Scientist: The starting design is a nanobody against the addiction module toxin RelE from Gammaproteobacteria.

The target sequence is MRIITMQEKELIYKGDTEKKLESFPAEQREKFVADLVRLQYGLQPMMKTKSMQGLGKGVIEICKNGKPAYRVVYVIKDEKVYVLEAFVKTSNQTDSKHEKTIKQRYRDI

The nanobody starts as DVQLVESGGGLVQPGGSLRLSCAASESEVGKYNLAWYRQGPGEQRELVAVITRGGATVYADSVKGRFTISRDNAKNMVYLLMSNLRPEDTAVYYCNRVPGFPWGQGTQVTVSS

A model of the two together, with the target as the first chain:
Amino acid sequence: MRIITMQEKELIYKGDTEKKLESFPAEQREKFVADLVRLQYGLQPMMKTKSMQGLGKGVIEICKNGKPAYRVVYVIKDEKVYVLEAFVKTSNQTDSKHEKTIKQRYRDI
Amino acid sequence: DVQLVESGGGLVQPGGSLRLSCAASESEVGKYNLAWYRQGPGEQRELVAVITRGGATVYADSVKGRFTISRDNAKNMVYLLMSNLRPEDTAVYYCNRVPGFPWGQGTQVTVSS
């Protein structure tokens, strides 16, 4: 008999990421929440993703493009989904501040 | 403590339909993401479907297109409409929130001719 299992990974919001996600408009927030739930069960996000070189092994950004654009950054480690950052993208130059935050939170896990 | 009580299971023929219900002991079902899970004979529990607080849905690949999860927050109910049932859908079905409370007793679904 083949055993098919899907273990639920724990979802952990680092720092203020849960508050930041709560502040997104409802439509965008629910799409990110659905993708985080997919990750908890070993499924792939439905929105576009980008691997984040140099921020930590396995760090991935979920992207909702538009005006404004939204970003949620996560890593999966030790059967946990860590949300490392959540933000509204206003310009390319705000990326360096978020990258510092992501690196710090990655080291803390 | 919050308890979730599953009902609506039974014996059904392959290709048939069945609607499962999940009643919460508290009036705050609308605060949670809610899910259906199942456990077949000799198997580990697996996710079937999730409905978020905002109404977005996630389905396991094995049930996508056949099962529909829904919620009625006013009645503190979660439903799983199962269509085109197959013998491999035979399992005890459980409702829970995400992240979960202790499991209820579940409701048995048996798909057999």

How does it sit?

Colleague: Mostly against a helical stretch of the target. Numbering sequentially along each chain, the binder's CDR2 hydrogen-bonds to target Glu30 through Thr52 and the Gly54 backbone. Binder Val50 rests on target Val37, binder Val58 meets target Ala34 and Arg38, and binder Arg53 lies near the like-charged target Arg29. In the framework, Tyr37 and Leu47 meet target Tyr41, and Gln44 reaches target Thr5. These structures and all the outcomes are computed, with no experiment behind them.

Scientist: What does Pro99Tyr do in the binder's CDR3?

Colleague: Predicted affinity falls. The proline has no consistent target contact, and the tyrosine variant cannot be placed reliably, so the contacts don't explain the loss.

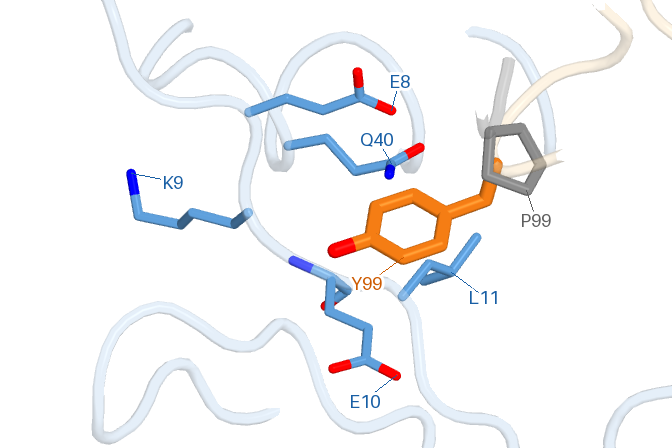
Pro99Tyr, with the old side chain in gray, the new one in orange and target Glu8, Lys9, Glu10, Leu11 and Gln40 in blue. Here and below, any dashes link polar atoms that lie close in one sampled model; some don't hold up in repeat predictions, and the text doesn't count them.

Scientist: And Gly55Thr, in CDR2?

Colleague: The modelled interaction is about as strong as before. Either residue only grazes target Glu30. Elsewhere, binder Val98 picks up target Tyr41 while binder Gln44 loses its packing against target Thr5. The starting design remains the running best.

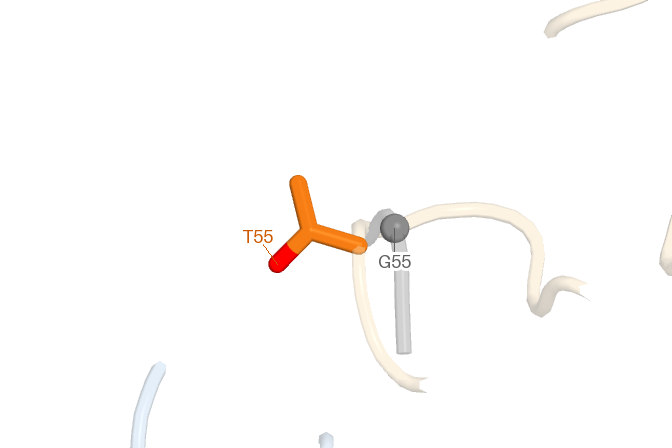
Gly55Thr, with no target residue close enough to be drawn.

Scientist: What about Pro99Asn?

Colleague: That variant is expected to be a stronger binder. Where proline had no steady partner, asparagine lies against target Glu8, makes a backbone hydrogen bond with it, and forms side-chain hydrogen bonds to target Glu8 and Gln40. Binder Val98 also gains contact with target Tyr41. A compact, neutral amide seems to suit this polar patch, and Asn99 is carried forward.

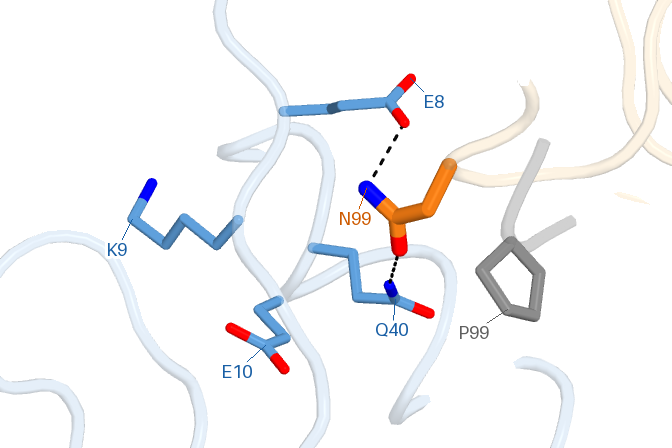
Pro99Asn beside target Glu8, Lys9, Glu10 and Gln40.

Scientist: On that design, how does Ala56Thr in CDR2 fare?

Colleague: It brings a large predicted loss. The alanine sits against target Glu30, and with threonine no dependable pose emerges. A side chain that branches so near the backbone may fit poorly here.

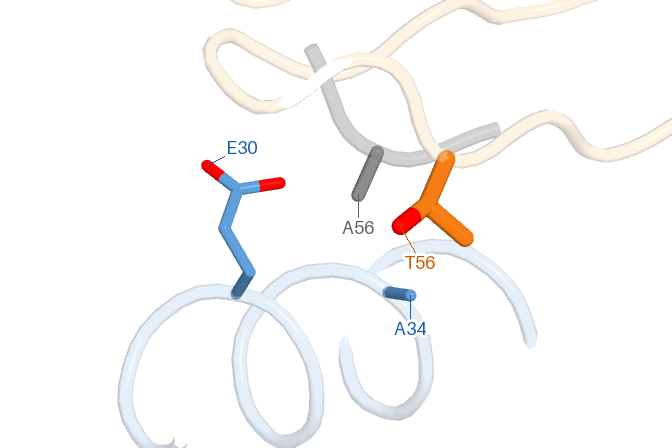
Ala56Thr with target Glu30 and Ala34.

Scientist: And Val58Phe, further along CDR2?

Colleague: Predicted affinity rises. Valine touches target Ala34, Val37 and Arg38, whereas phenylalanine gives up Ala34 and extends to Tyr41 and Leu43. The ring plausibly covers this largely hydrophobic surface more fully. Its neighbours adjust too: binder Asn33 and Thr52 now meet target Val37, and binder Val50 switches from that valine to target Tyr41. Binder Tyr37 loses its packing with that tyrosine, and binder Thr52 its hydrogen bond to target Glu30. Phe58 joins Asn99 in the running best.

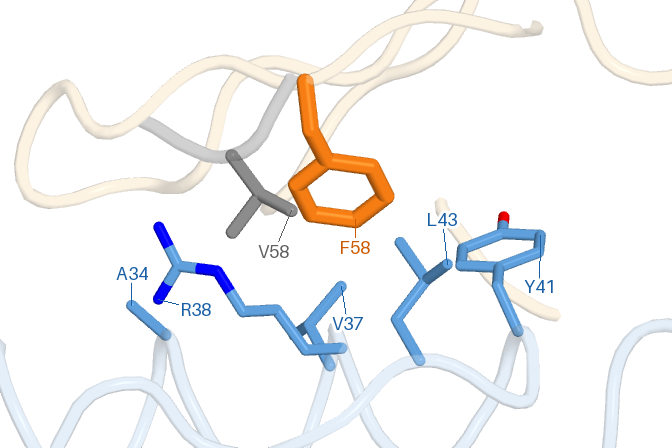
Val58Phe among target Ala34, Val37, Arg38, Tyr41 and Leu43.

Scientist: What happens with Asn33Asp in CDR1?

Colleague: The modelled interaction gets much weaker. The asparagine leans on target Val37, while the variant's placement is uncertain. The shape hardly changes, so charge is the likely cause: a carboxylate is costly to bury against a hydrophobic residue.

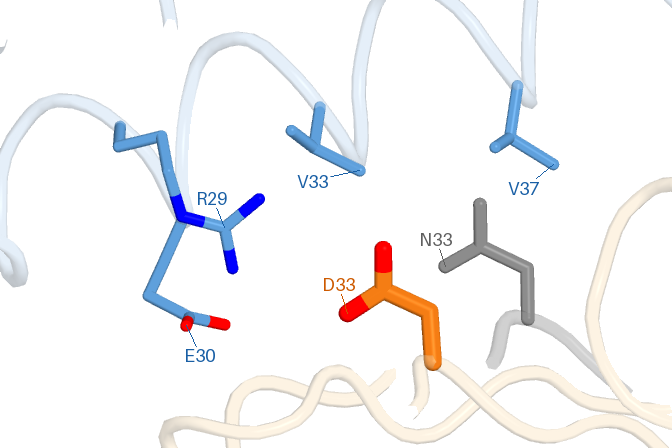
Asn33Asp with target Arg29, Glu30, Val33 and Val37.

Scientist: How about Phe58Trp?

Colleague: Predicted affinity falls sharply. Phenylalanine fits against target Val37, Arg38, Tyr41 and Leu43, but tryptophan yields no trustworthy arrangement. Its double ring may be too bulky for that space.

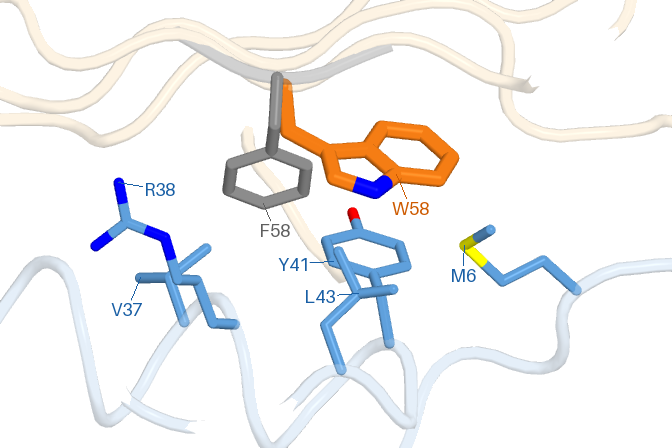
Phe58Trp laid onto the earlier design's pose, with target Met6, Val37, Arg38, Tyr41 and Leu43.

Scientist: Back in CDR3, what does Asn99Lys do?

Colleague: This is expected to be a far weaker binder. Lysine touches target Gln7 and pairs backbone to backbone with target Glu8, but lacks asparagine's side-chain hydrogen bonds to Glu8 and Gln40. The pose shifts, and binder Tyr37 loses its hydrogen bonds to target Glu8 and Tyr41. New contacts, including a hydrogen bond from binder Asn33 to target Glu8, apparently don't compensate.

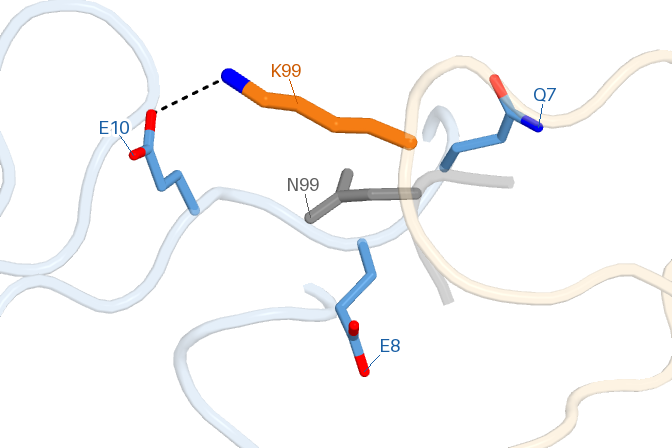
Asn99Lys, with the old binder laid onto the new pose, near target Gln7, Glu8 and Glu10.

Scientist: And Phe58Leu?

Colleague: The predicted loss is large. The ring's contacts with target Val37, Arg38, Tyr41 and Leu43 give way to an unresolved pose. Leucine is also hydrophobic, which suggests that the ring's flat shape and reach matter.

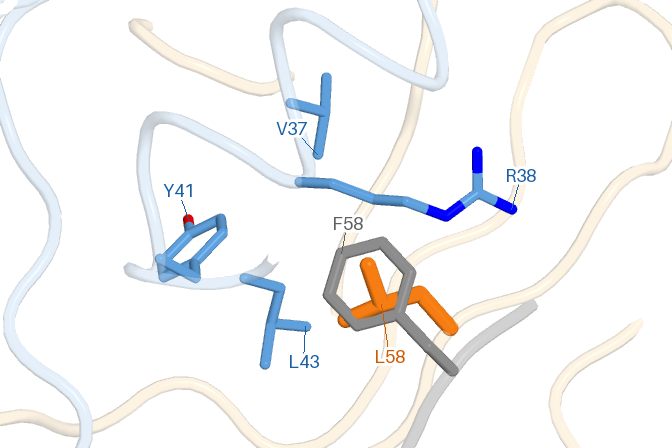
Phe58Leu facing target Val37, Arg38, Tyr41 and Leu43.

Scientist: What comes of Ala56Asp?

Colleague: Predicted affinity is essentially unchanged. In the running best, the alanine only brushes target Ala34 and Arg38. Aspartate forms a salt bridge with that arginine, though in a different pose. The cost of stripping water from the charges may cancel the benefit. Ala56 stays.

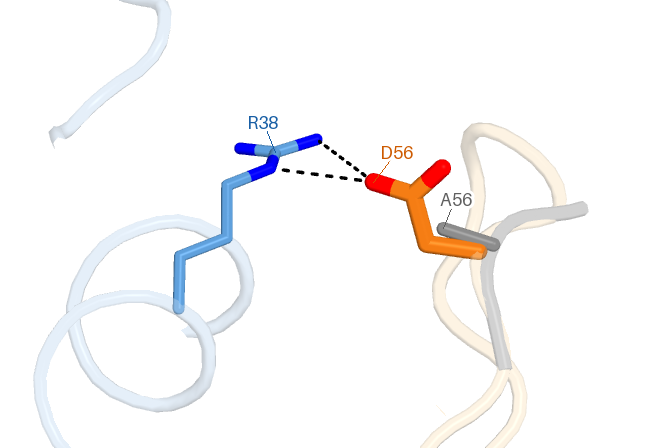
Ala56Asp and target Arg38, with the old binder laid onto the new pose.

Scientist: How does Val50Ile in CDR2 turn out?

Colleague: The modelled interaction becomes far weaker. The valine rests against target Tyr41, and the isoleucine variant has no reliable placement. There may be no room for even one more carbon.

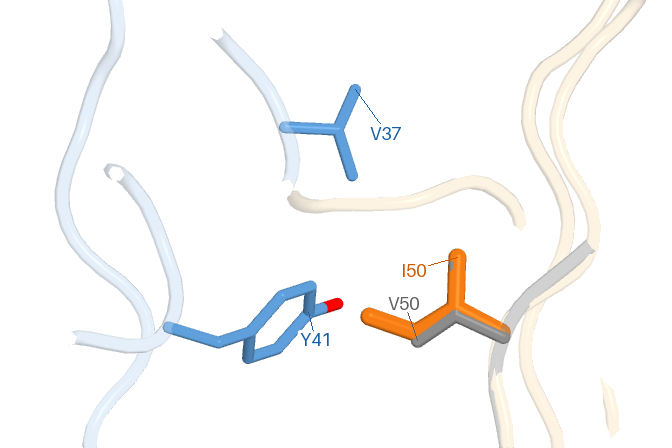
Val50Ile laid onto the earlier design's pose, beside target Val37 and Tyr41.

Scientist: What about Phe58Gln?

Colleague: Predicted affinity falls steeply. No convincing pose replaces the one with phenylalanine against target Val37, Arg38, Tyr41 and Leu43. A flexible, polar amide is probably a poor substitute there. Together with valine, leucine and tryptophan, it points to a preference for an aromatic ring of moderate size.

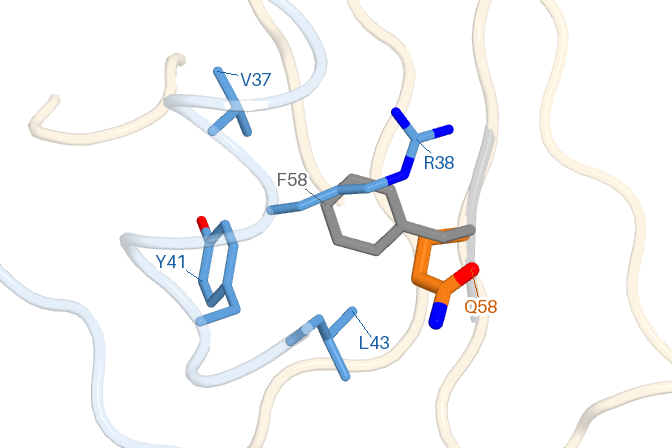
Phe58Gln laid onto the earlier design's pose, with target Val37, Arg38, Tyr41 and Leu43.

Scientist: And Asn99Asp?

Colleague: It is expected to be a much weaker binder. Asparagine hydrogen-bonds to target Glu8 and Gln40, while the variant cannot be positioned with confidence. Aspartate lacks the amide's hydrogen-bond donor and would put a negative charge beside that glutamate, a plausible reason for the difference.

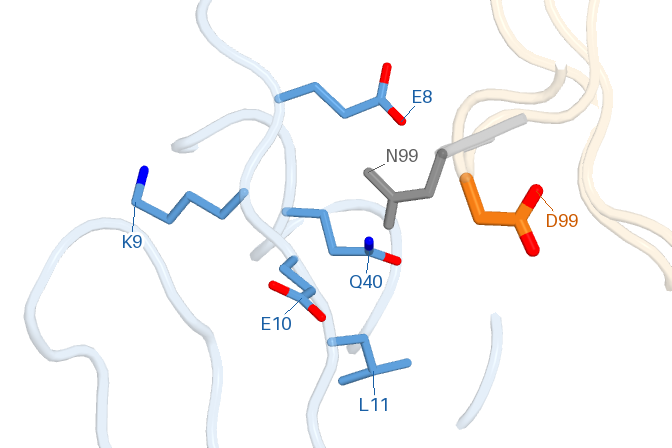
Asn99Asp laid onto the earlier design's pose, near target Glu8, Lys9, Glu10, Leu11 and Gln40.

Scientist: What does Arg53Tyr do in CDR2?

Colleague: Predicted affinity holds roughly level. The arginine forms salt bridges with target Glu22 and Glu30 and lies against Glu30 and Val33, but is also near the positive target Arg29. Tyrosine merely skims Glu30. The pose shifts, binder Thr52 leaves target Val37, and binder Asn99 loses its hydrogen bond to target Gln40. Relief from charge repulsion may offset these losses. The running best keeps Arg53.

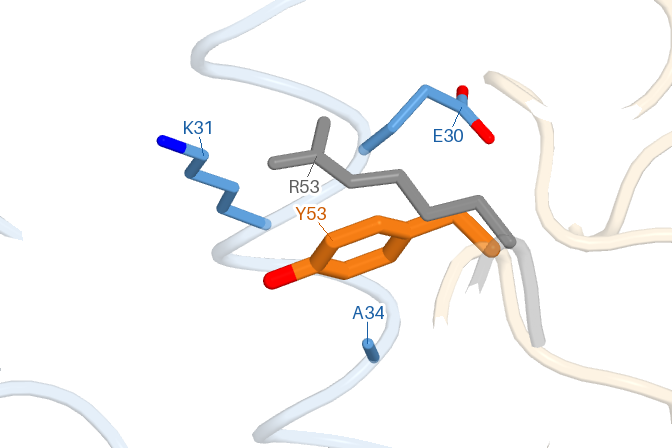
Arg53Tyr, with the old binder laid onto the new pose, near target Glu30, Lys31 and Ala34.

Scientist: And Val98Asn, in CDR3?

Colleague: There is a heavy predicted loss. Valine lies against target Tyr41, and with asparagine the binding arrangement is unclear. The tyrosine ring probably favors a nonpolar neighbour over an amide that needs hydrogen-bond partners.

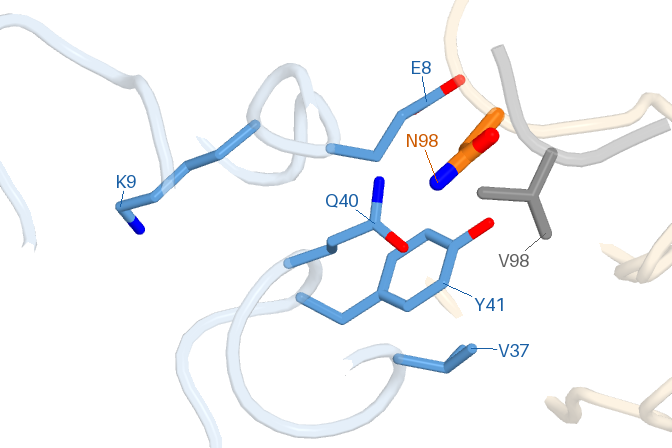
Val98Asn with target Glu8, Lys9, Val37, Gln40 and Tyr41.

Scientist: How does Gly54Tyr in CDR2 fare?

Colleague: The modelled interaction gets stronger. Glycine hardly reaches target Glu30, whereas tyrosine spreads across target Arg29, Glu30 and Val33. Next door, binder Arg53 is no longer close to target Arg29 or packed against Glu30, and gains a salt bridge with target Glu18. Binder Thr52 moves from target Val37 to Val33, and binder Tyr37 regains its packing with target Tyr41. Both the added surface and the better charge pairing may contribute. Tyr54 is carried forward.

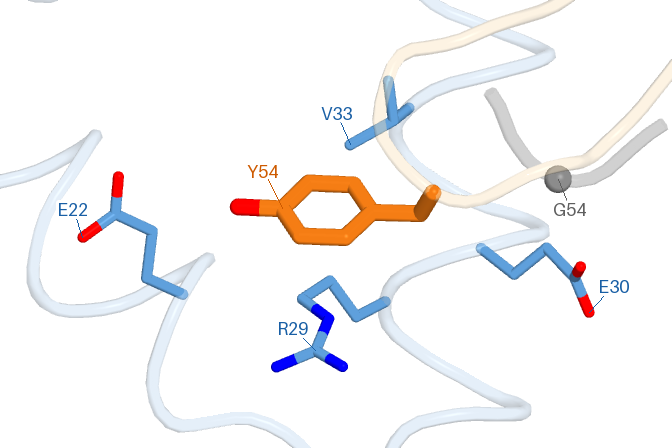
Gly54Tyr beside target Glu22, Arg29, Glu30 and Val33.

Scientist: With that in place, what about Arg53Asn?

Colleague: Predicted affinity falls a long way. The arginine now bridges to target Glu18 and Glu22, and the variant finds no dependable pose. A short, neutral side chain cannot make those salt bridges. Tyrosine was tolerated here earlier, so arginine may matter more once it is clear of target Arg29, though the replacement and the background both differ.

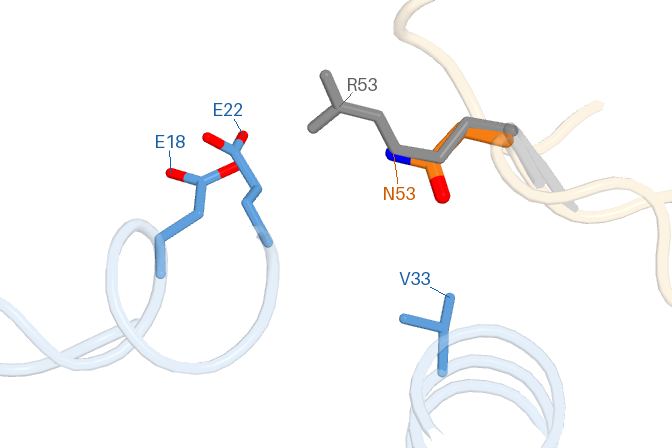
Arg53Asn laid onto the earlier design's pose, with target Glu18, Glu22 and Val33.

Scientist: And Tyr54Ser?

Colleague: The result is a large predicted loss. Tyrosine covers target Arg29, Glu30 and Val33, while serine leaves the pose in doubt. Serine keeps a hydroxyl but, like glycine, has no ring, which suggests that the ring's bulk and reach are what count.

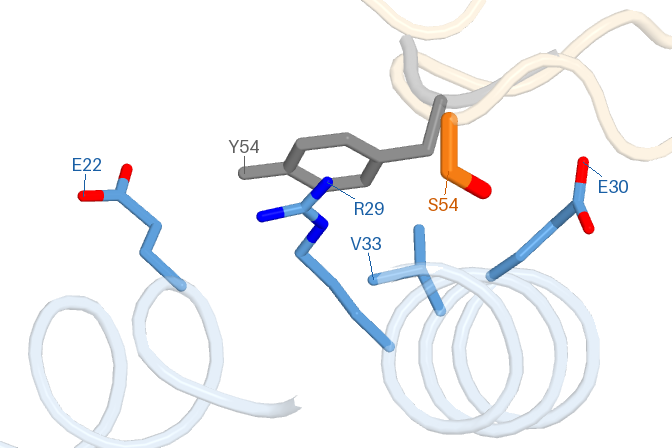
Tyr54Ser laid onto the earlier design's pose, near target Glu22, Arg29, Glu30 and Val33.

Scientist: Which design comes out best overall?

Colleague: The one combining Gly54Tyr, Val58Phe and Pro99Asn. It is expected to be a far stronger binder than the starting design, and its interface is predicted with confidence.

Its sequence is DVQLVESGGGLVQPGGSLRLSCAASESEVGKYNLAWYRQGPGEQRELVAVITRYGATFYADSVKGRFTISRDNAKNMVYLLMSNLRPEDTAVYYCNRVNGFPWGQGTQVTVSS

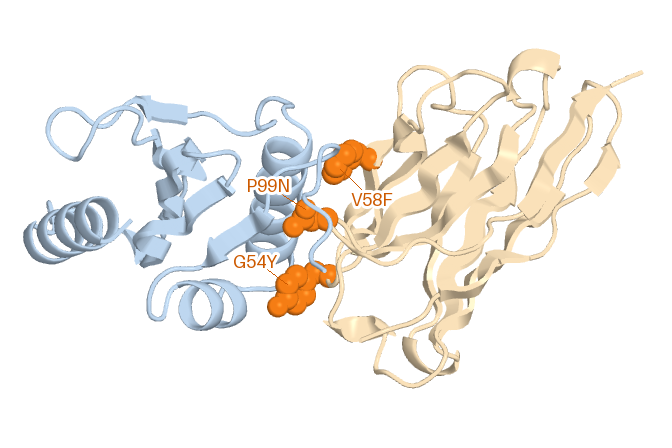
The whole final complex, with the target in pale blue, the binder in pale orange and the side chains from Gly54Tyr, Val58Phe and Pro99Asn as orange spheres.

Scientist: So what does this target want from a binder?

Colleague: The predictions favor closely fitted packing along the helical stretch, with polar contacts to either side. In the binder, that means tyrosine at 54 over target Arg29, Glu30 and Val33, and phenylalanine at 58 against target Val37, Arg38 and Leu43. Binder Tyr37, Leu47, Val50 and Val98 surround target Tyr41, with valine preferred to the alternatives tried at 50 and 98. Binder position 99 does best with a neutral amide beside target Glu8, although the final model retains only its backbone hydrogen bond and packing there. Once Tyr54 is present, the predictions also favor keeping binder Arg53, which pairs with target Glu18 and Glu22.

They argue against a negative charge at binder position 33, a charged or bulky residue at 99, a polar amide at 98, and extra bulk at 50 or threonine at 56. Short polar side chains at 53 and 54 fare poorly, as does every alternative to phenylalanine tried at 58. Even a replacement that looks conservative can bring a large predicted loss here, and a new salt bridge need not bring a predicted gain.